Design notebook: a three-helix minibinder against an archaeal NYN domain-containing protein

The target was an NYN domain-containing protein from Archaea, and the binder was a 63-residue minibinder. Both the complexes and the binding changes below are a computational model's predictions, not measurements.

Target sequence: MKKVVLFIDGNNFYFGLKKLYGDSRNLSLFNFKKFGEIMAGKNDLLRIFYYNASLDFSDNQEKYWKQQKFFERLKNTEKVKLILCRLQKRKIKGANQFHYVIKGDDIHLAVDMVKGAYENAFDVAVLVSGDGDFVRAVEVVQEKGKSVENAYFKSLFSWHLKQECSKSIRLTTNILDKCFDKPKPKKDLKTY
Starting design: SDWKEIVVKYAIQILEKLAEKNGNKELLKAVFELIVSFLRRRGDSEEDIREFEERFKELLNKI

In the starting design, helices 1 and 2 of the binder faced the target. On helix 1, Val7 lay against the target's Ile102, Tyr10 against Gly104, Ile14 against Val111 and Leu18 against Lys115, with Lys21 close to that same lysine despite their like charges. On helix 2, Glu26, Leu27 and Ala30 met the target's Tyr118, while Val31 and Ile35 met Val111. Leu34 sat among Ala110, Val111, Arg136 and Ala137, and Phe38 among Asp106, Ile107, Ala110, Asp133 and Phe134. Two arginines added polar contacts: Arg41 paired with Asp133 and hydrogen-bonded to its backbone, and Arg42 paired with Asp106 and hydrogen-bonded to the backbone of Lys103. This design was the first incumbent.

1. The variant N22V/L27F/V31A/L34Y was predicted to bind far worse than the incumbent, which stayed. Asn22, in the loop after helix 1, had only grazed the target's Glu119; Leu27, Val31 and Leu34 had covered Tyr118, Val111 and the Ala110/Ala137 patch. With the mutations, the model found no dependable placement for the binder. Tyr34 may be too bulky and polar for a site that leucine filled, but the four changes cannot be separated.

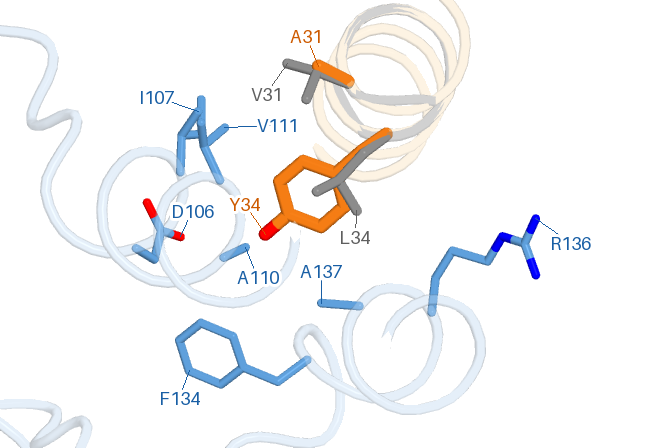
L34Y and V31A laid onto the earlier design's pose, with old side chains gray, new ones orange and the target's Asp106, Ile107, Ala110, Val111, Phe134, Arg136 and Ala137 blue. The close-ups each come from a single predicted structure, whose polar contacts are dashed; the description keeps to bonds found in a majority of the models.

2. N22G/L34E/F38L/R42Q was predicted to be severely damaging, and the incumbent was kept. Leu34 and Phe38 had supplied nonpolar surface on helix 2, and Arg42 had paired with the target's Asp106. No reliable pose remained. A likely factor is charge, since Glu34 puts a negative group beside Ala110 and Val111 while Gln42 gives up the positive one facing Asp106.

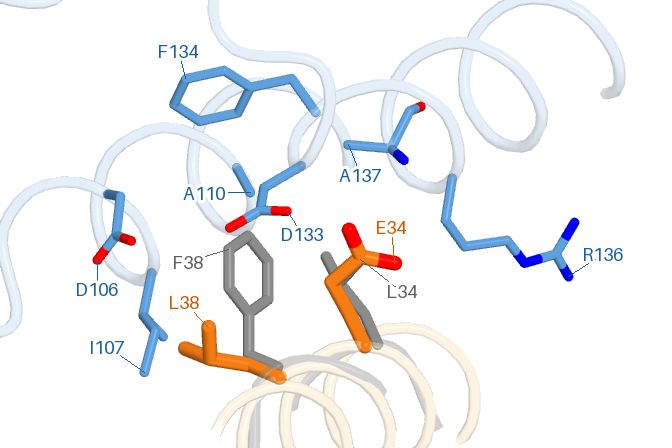
F38L and L34E laid onto the earlier design's pose, with the target's Asp106, Ile107, Ala110, Asp133, Phe134, Arg136 and Ala137.

3. V7L/I35L was predicted to bind better and became the incumbent. Leu7 stayed against the target's Ile102, where its longer side chain may offer more nonpolar surface than valine. Leu35 touched Ile107 and Val111 only lightly. Nearby, Ile6 gained Ile102 and Tyr10 gained Ile107, while Phe38 lost Phe134 and Lys21 no longer crowded Lys115.

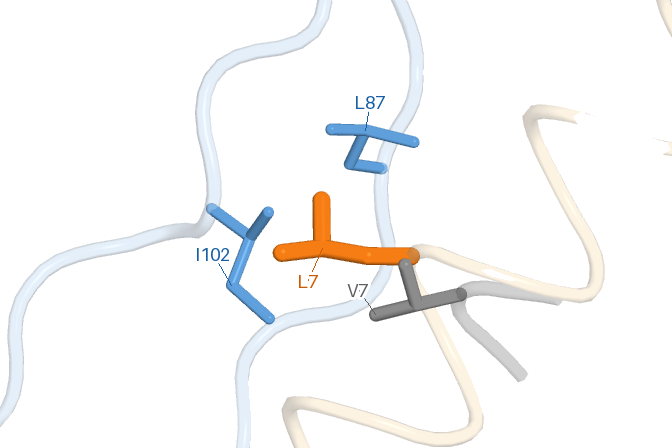
V7L, with the target's Leu87 and Ile102.

4. For L34D/L35I, the prediction was a large loss, so the incumbent stood. Leu34 had rested on the target's Ala110, Val111, Arg136 and Ala137; the variant had no trustworthy pose. Isoleucine at 35 had already been present in the starting design, which suggests that the charged Asp34, poorly matched to the nonpolar part of this site, did more of the harm.

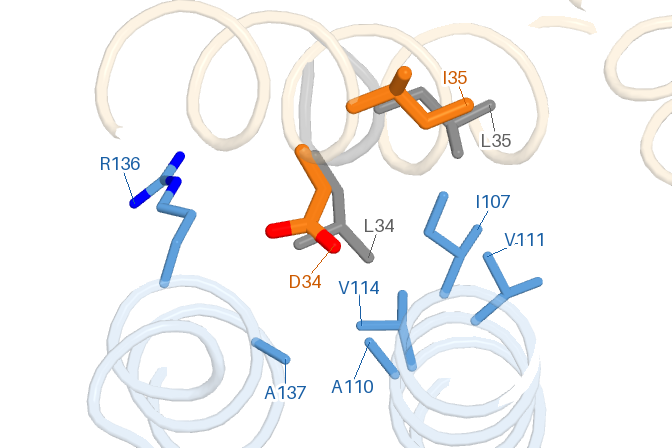
L34D and L35I laid onto the earlier design's pose, with the target's Ile107, Ala110, Val111, Val114, Arg136 and Ala137.

5. D2G/I6V/S37Y/E53R was expected to help, and it replaced the incumbent. Ser37 had only brushed the target's Arg136; Tyr37 lay against it, and its side chain hydrogen-bonded to the backbone of Asp133. That added polar and aromatic contact may explain the gain, although Arg41 lost its own hydrogen bond to the same backbone. Gly2 gave up a slight contact with Arg90, Val6 touched His99 and Ile102 lightly, and residue 53 had no steady contact before or after.

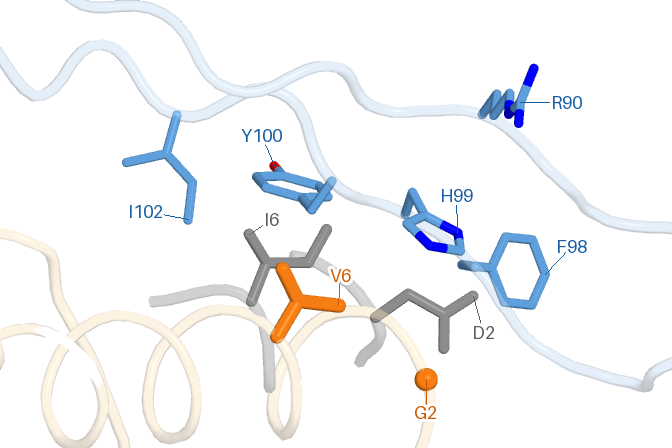
I6V and D2G, with the target's Arg90, Phe98, His99, Tyr100 and Ile102.

6. The variant Y10M/L27A/V31D/R42Q was predicted to be strongly damaging and was not carried forward. Tyr10 had made light contact with the target's Ile102 and Gly104, Leu27 had covered Val114, Lys115 and Tyr118, and Val31 had met Val111. Arg42 had held Asp106, the Lys103 backbone and Ile107. No firm placement survived; Asp31 probably suits nonpolar Val111 poorly, though its share of the loss is unknown.

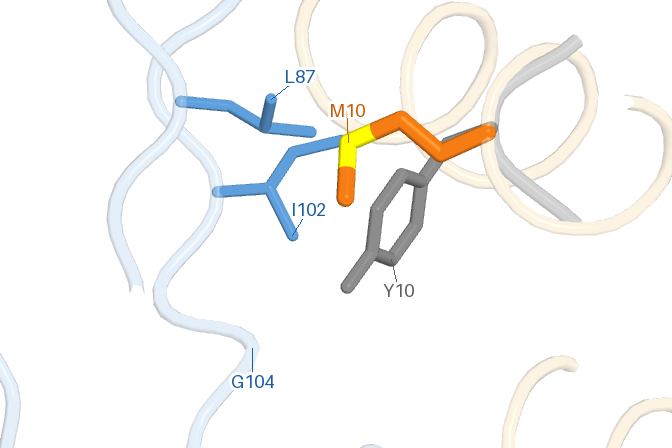
Y10M laid onto the earlier design's pose, with the target's Leu87, Ile102 and Gly104.

7. L18F/L35K was predicted to bind far worse, leaving the incumbent in place. Leu18 had lain along the target's Lys115, and Leu35 had lightly touched Ile107 and Val111. The model no longer settled on a pose. Lys35 would bring a charge to a mostly nonpolar spot, a plausible cost, but Phe18 changed at the same time.

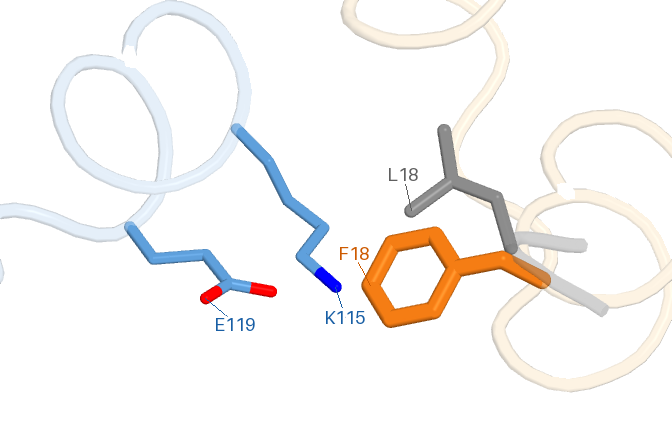
L18F, with the target's Lys115 and Glu119.

8. W3Y/Y10N/L27Q/Y37F was expected to hurt, and the incumbent remained. Tyr3 kept the target's Tyr100 and added His99, while Asn10 retained only a light touch on Ile102. Gln27 hydrogen-bonded to Glu119 but lost Val114 and Lys115. Phe37 still lay on Arg136 but, lacking a hydroxyl, lost the hydrogen bond to the Asp133 backbone, which may be part of the cost.

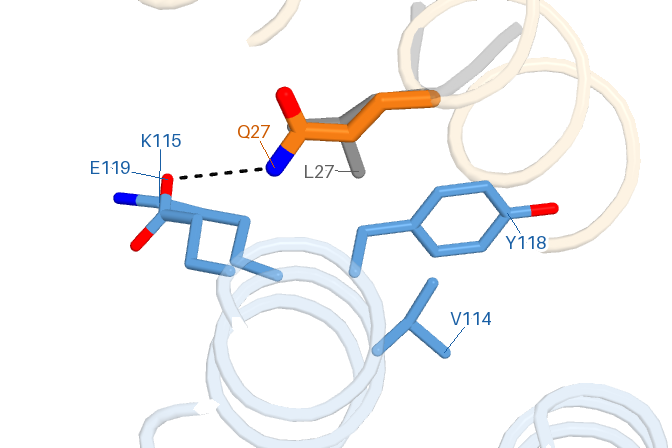
L27Q, with the target's Val114, Lys115, Tyr118 and Glu119.

9. With A30Y/R42I, predicted binding dropped sharply and the incumbent was retained. Ala30 had fitted against the target's Tyr118; Arg42 had paired with Asp106, hydrogen-bonded to the Lys103 backbone and met Ile107. The variant had no dependable pose. Ile42 cannot replace the arginine's charge, and Tyr30 is much larger than alanine; either could be responsible.

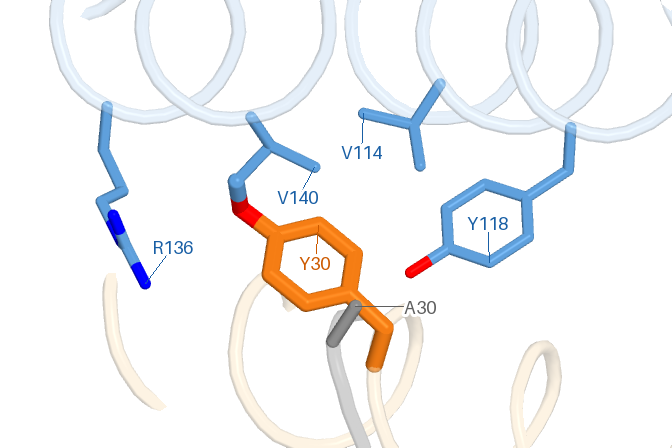
A30Y, with the target's Val114, Tyr118, Arg136 and Val140.

10. A30P/Y37F was predicted to bind worse than the incumbent, which stayed. Pro30 still met the target's Tyr118, and Glu26 gained a salt bridge with Lys144. Phe37 kept Arg136 but again lost the hydrogen bond to the Asp133 backbone. That loss may have contributed, as may proline's poor fit within a helix.

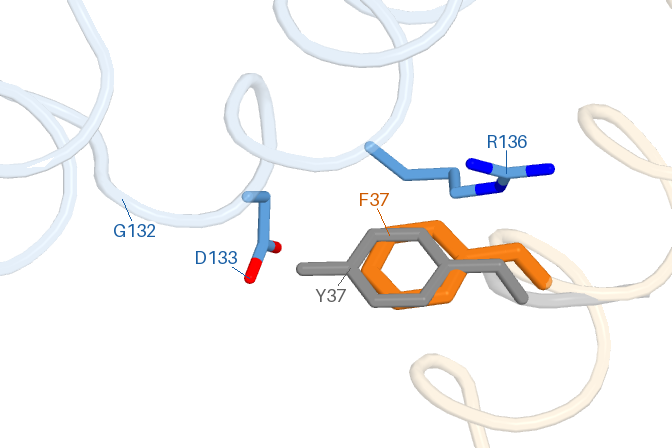
Y37F, with the target's Gly132, Asp133 and Arg136.

11. L7I/E26K/L27F/L34A was predicted to be highly damaging, so the incumbent did not change. Ile7 held the target's Ile102 and added Val101, Lys26 still grazed Tyr118, and Phe27 kept all of leucine's contacts. Ala34, however, reached only Ala137, losing Ala110, Val111 and Arg136, probably because it is too small. Elsewhere, Leu18 lost Lys115 and Tyr37 lost its hydrogen bond, while Tyr10 gained one to His108.

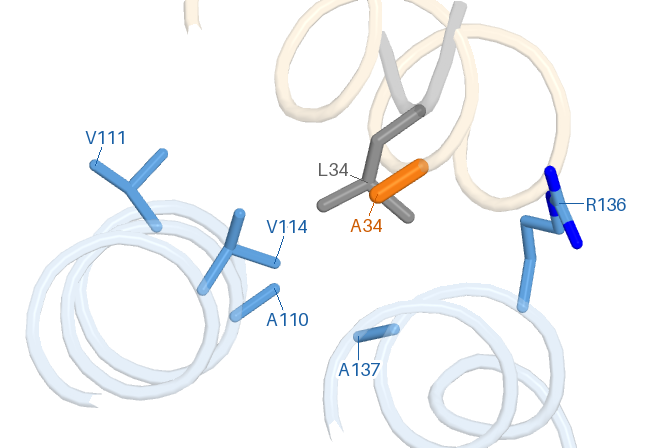
L34A, with the target's Ala110, Val111, Val114, Arg136 and Ala137.

12. N22T/D44Y was predicted to be advantageous and became the incumbent. Both positions are in loops. Asn22 had only skimmed the target's Glu119 and Thr22 had no steady contact; residue 44 had none before or after. Leu34 gained Val114 and Arg42 lost Ile107, but these small shifts do not clearly explain the improvement.

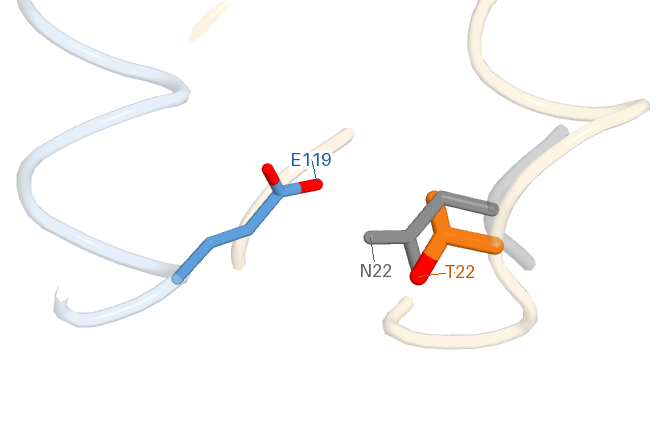
N22T, with the target's Glu119.

13. The variant W3V/V6N/L27W/F38M was expected to hurt badly, and the incumbent stood. Trp3 had met the target's Arg90 and Val101; Val3 met His99 instead. Asn6 exchanged a faint contact with Gln88 for one with Val101. Trp27 and Met38 kept their predecessors' contacts and added Glu119 and Asp106, respectively. Still, Leu18 lost Lys115, Leu34 lost Val114 and Tyr37 lost its hydrogen bond, losses that may outweigh the gains.

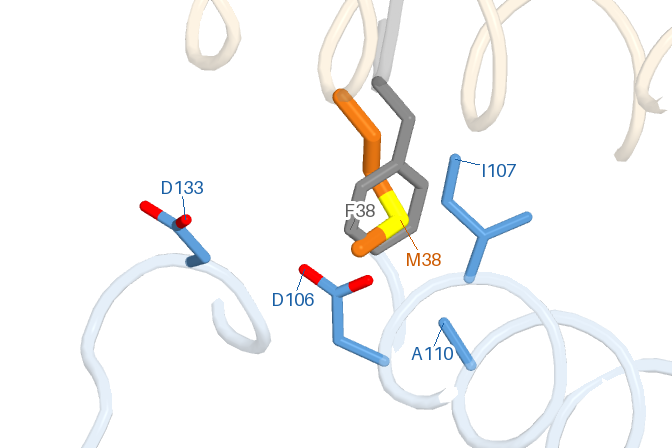
F38M, with the target's Asp106, Ile107, Ala110 and Asp133.

14. E26Y/L34M was predicted to bind worse, and the incumbent was kept. Tyr26 touched the target's Tyr118 no more than Glu26 had. Met34 retained Ala110, Val111, Arg136 and Ala137 but lost Val114. Leu27 and Phe38 gained contacts, yet Tyr37 lost its hydrogen bond to the Asp133 backbone, a possible reason for the decline.

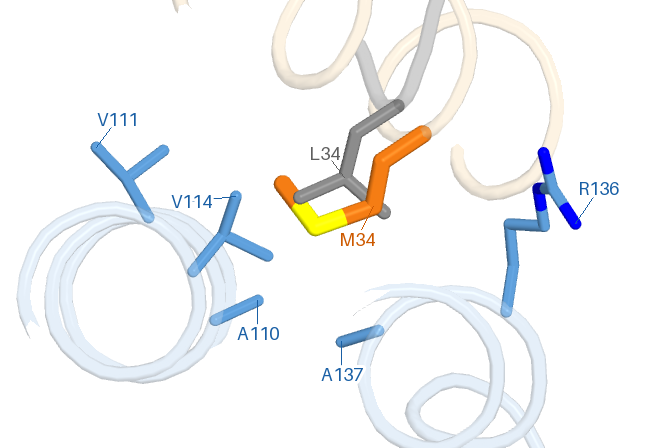
L34M, with the target's Ala110, Val111, Val114, Arg136 and Ala137.

15. Y10H/A11M/I14M/K21E was predicted to bind better and became the incumbent. His10 exchanged several light contacts for a hydrogen bond to the target's His108. Met11 lightly touched Ile107, and Met14 reached Ile107 and His108 as well as Val111. Glu21, replacing a lysine without steady contact, formed a salt bridge with Lys115. Opposite charges make that last change a sensible contributor, but the four mutations were not tested apart.

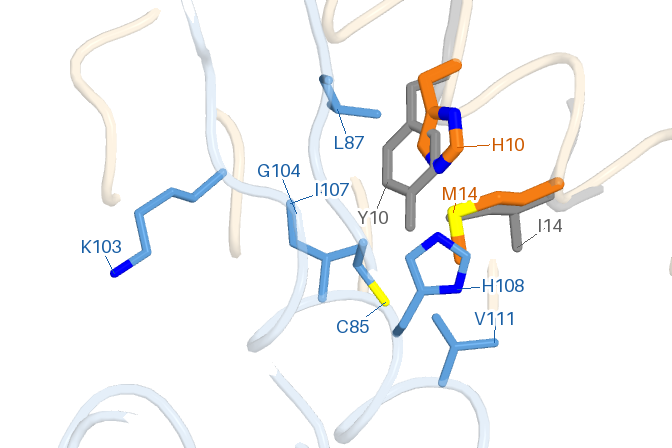
Y10H and I14M, with the target's Cys85, Leu87, Lys103, Gly104, Ile107, His108 and Val111.

16. V8M/E26R was predicted to be tolerated, with binding about level, so the incumbent stayed. Residue 8 had no steady contact in either form, and Arg26 skimmed the target's Tyr118 just as Glu26 had. With so little contact at either site, a neutral result is unsurprising.

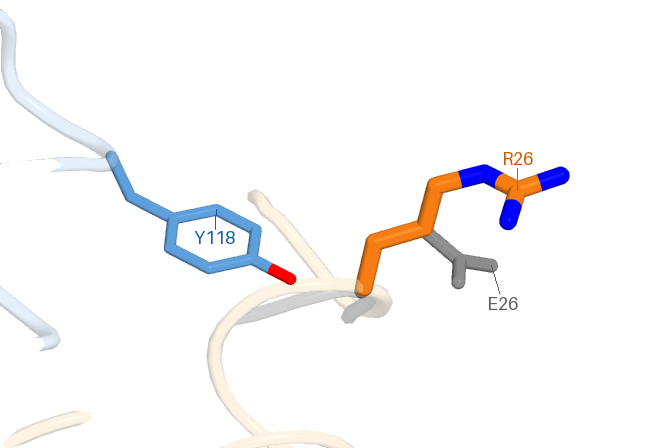
E26R, with the target's Tyr118.

17. W3I/E21Q was also predicted to leave binding about unchanged, and the incumbent was retained. Trp3 had lain on the target's Tyr100 and Ile102, whereas Ile3 had no steady contact. Gln21, without a charge, only grazed Lys115 where Glu21 had formed a salt bridge. Phe38 gained Asp106, but the contacts do not show why the losses cost so little.

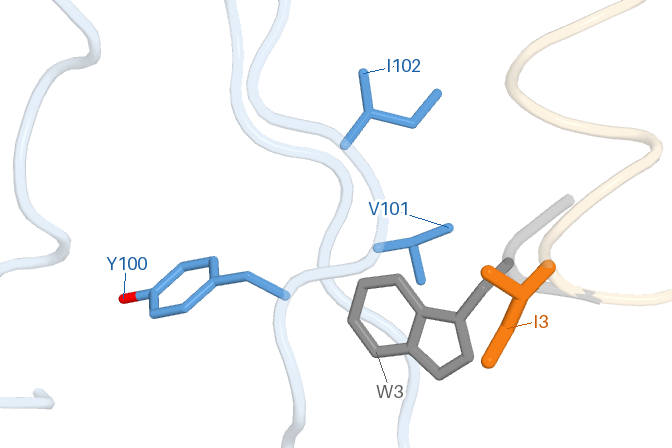
W3I, with the target's Tyr100, Val101 and Ile102.

The overall best was therefore the variant from trial 15, which was predicted to bind far better than the starting design.

Final design: SGWKEVLVKHMIQMLEKLAEETGNKELLKAVFELLVYFLRRRGYSEEDIREFRERFKELLNKI

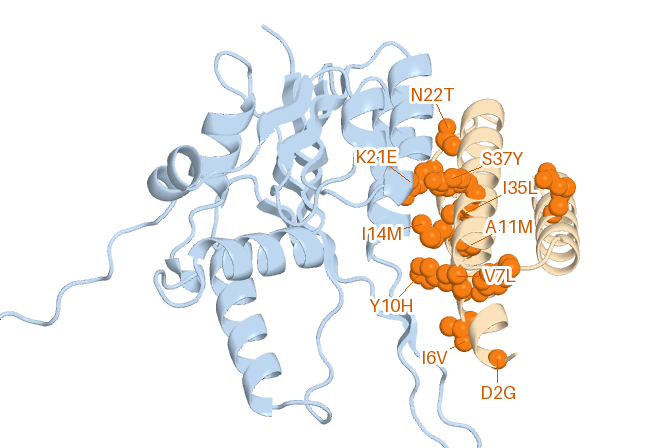
The whole final complex, with the target pale blue, the binder pale orange and the side chains that differ from the start shown as orange spheres.

The predictions favor a binder that covers this target's nonpolar helix surface and answers its charges at the edges. Helix 2 carries much of the interface. Position 34 favors leucine against the target's Ala110, Val111, Arg136 and Ala137: tyrosine, glutamate, aspartate, alanine and methionine all appeared in losing variants. Leu27, Val31 and Phe38 also seem best kept, as does small Ala30 beside Tyr118, though their replacements were never tested alone. At position 42, arginine suits Asp106, and the uncharged glutamine and isoleucine occurred only in large predicted losses. At 37, tyrosine is favored for its hydrogen bond to the Asp133 backbone; phenylalanine lost it both times, in company.

On helix 1, the predictions favor leucine at 7 near Ile102, and histidine at 10 with methionine at 14 near His108 and Ile107, though that pair arrived together. Glutamate at 21 matches Lys115, but its salt bridge may not be essential, since glutamine was tolerated alongside W3I. That same result leaves the need for Trp3 uncertain. Position 26 looks permissive toward arginine, while lysine and tyrosine there appeared only in losing combinations. Above all, avoid acidic side chains at 31 and 34, and avoid giving up the positive charge at 42.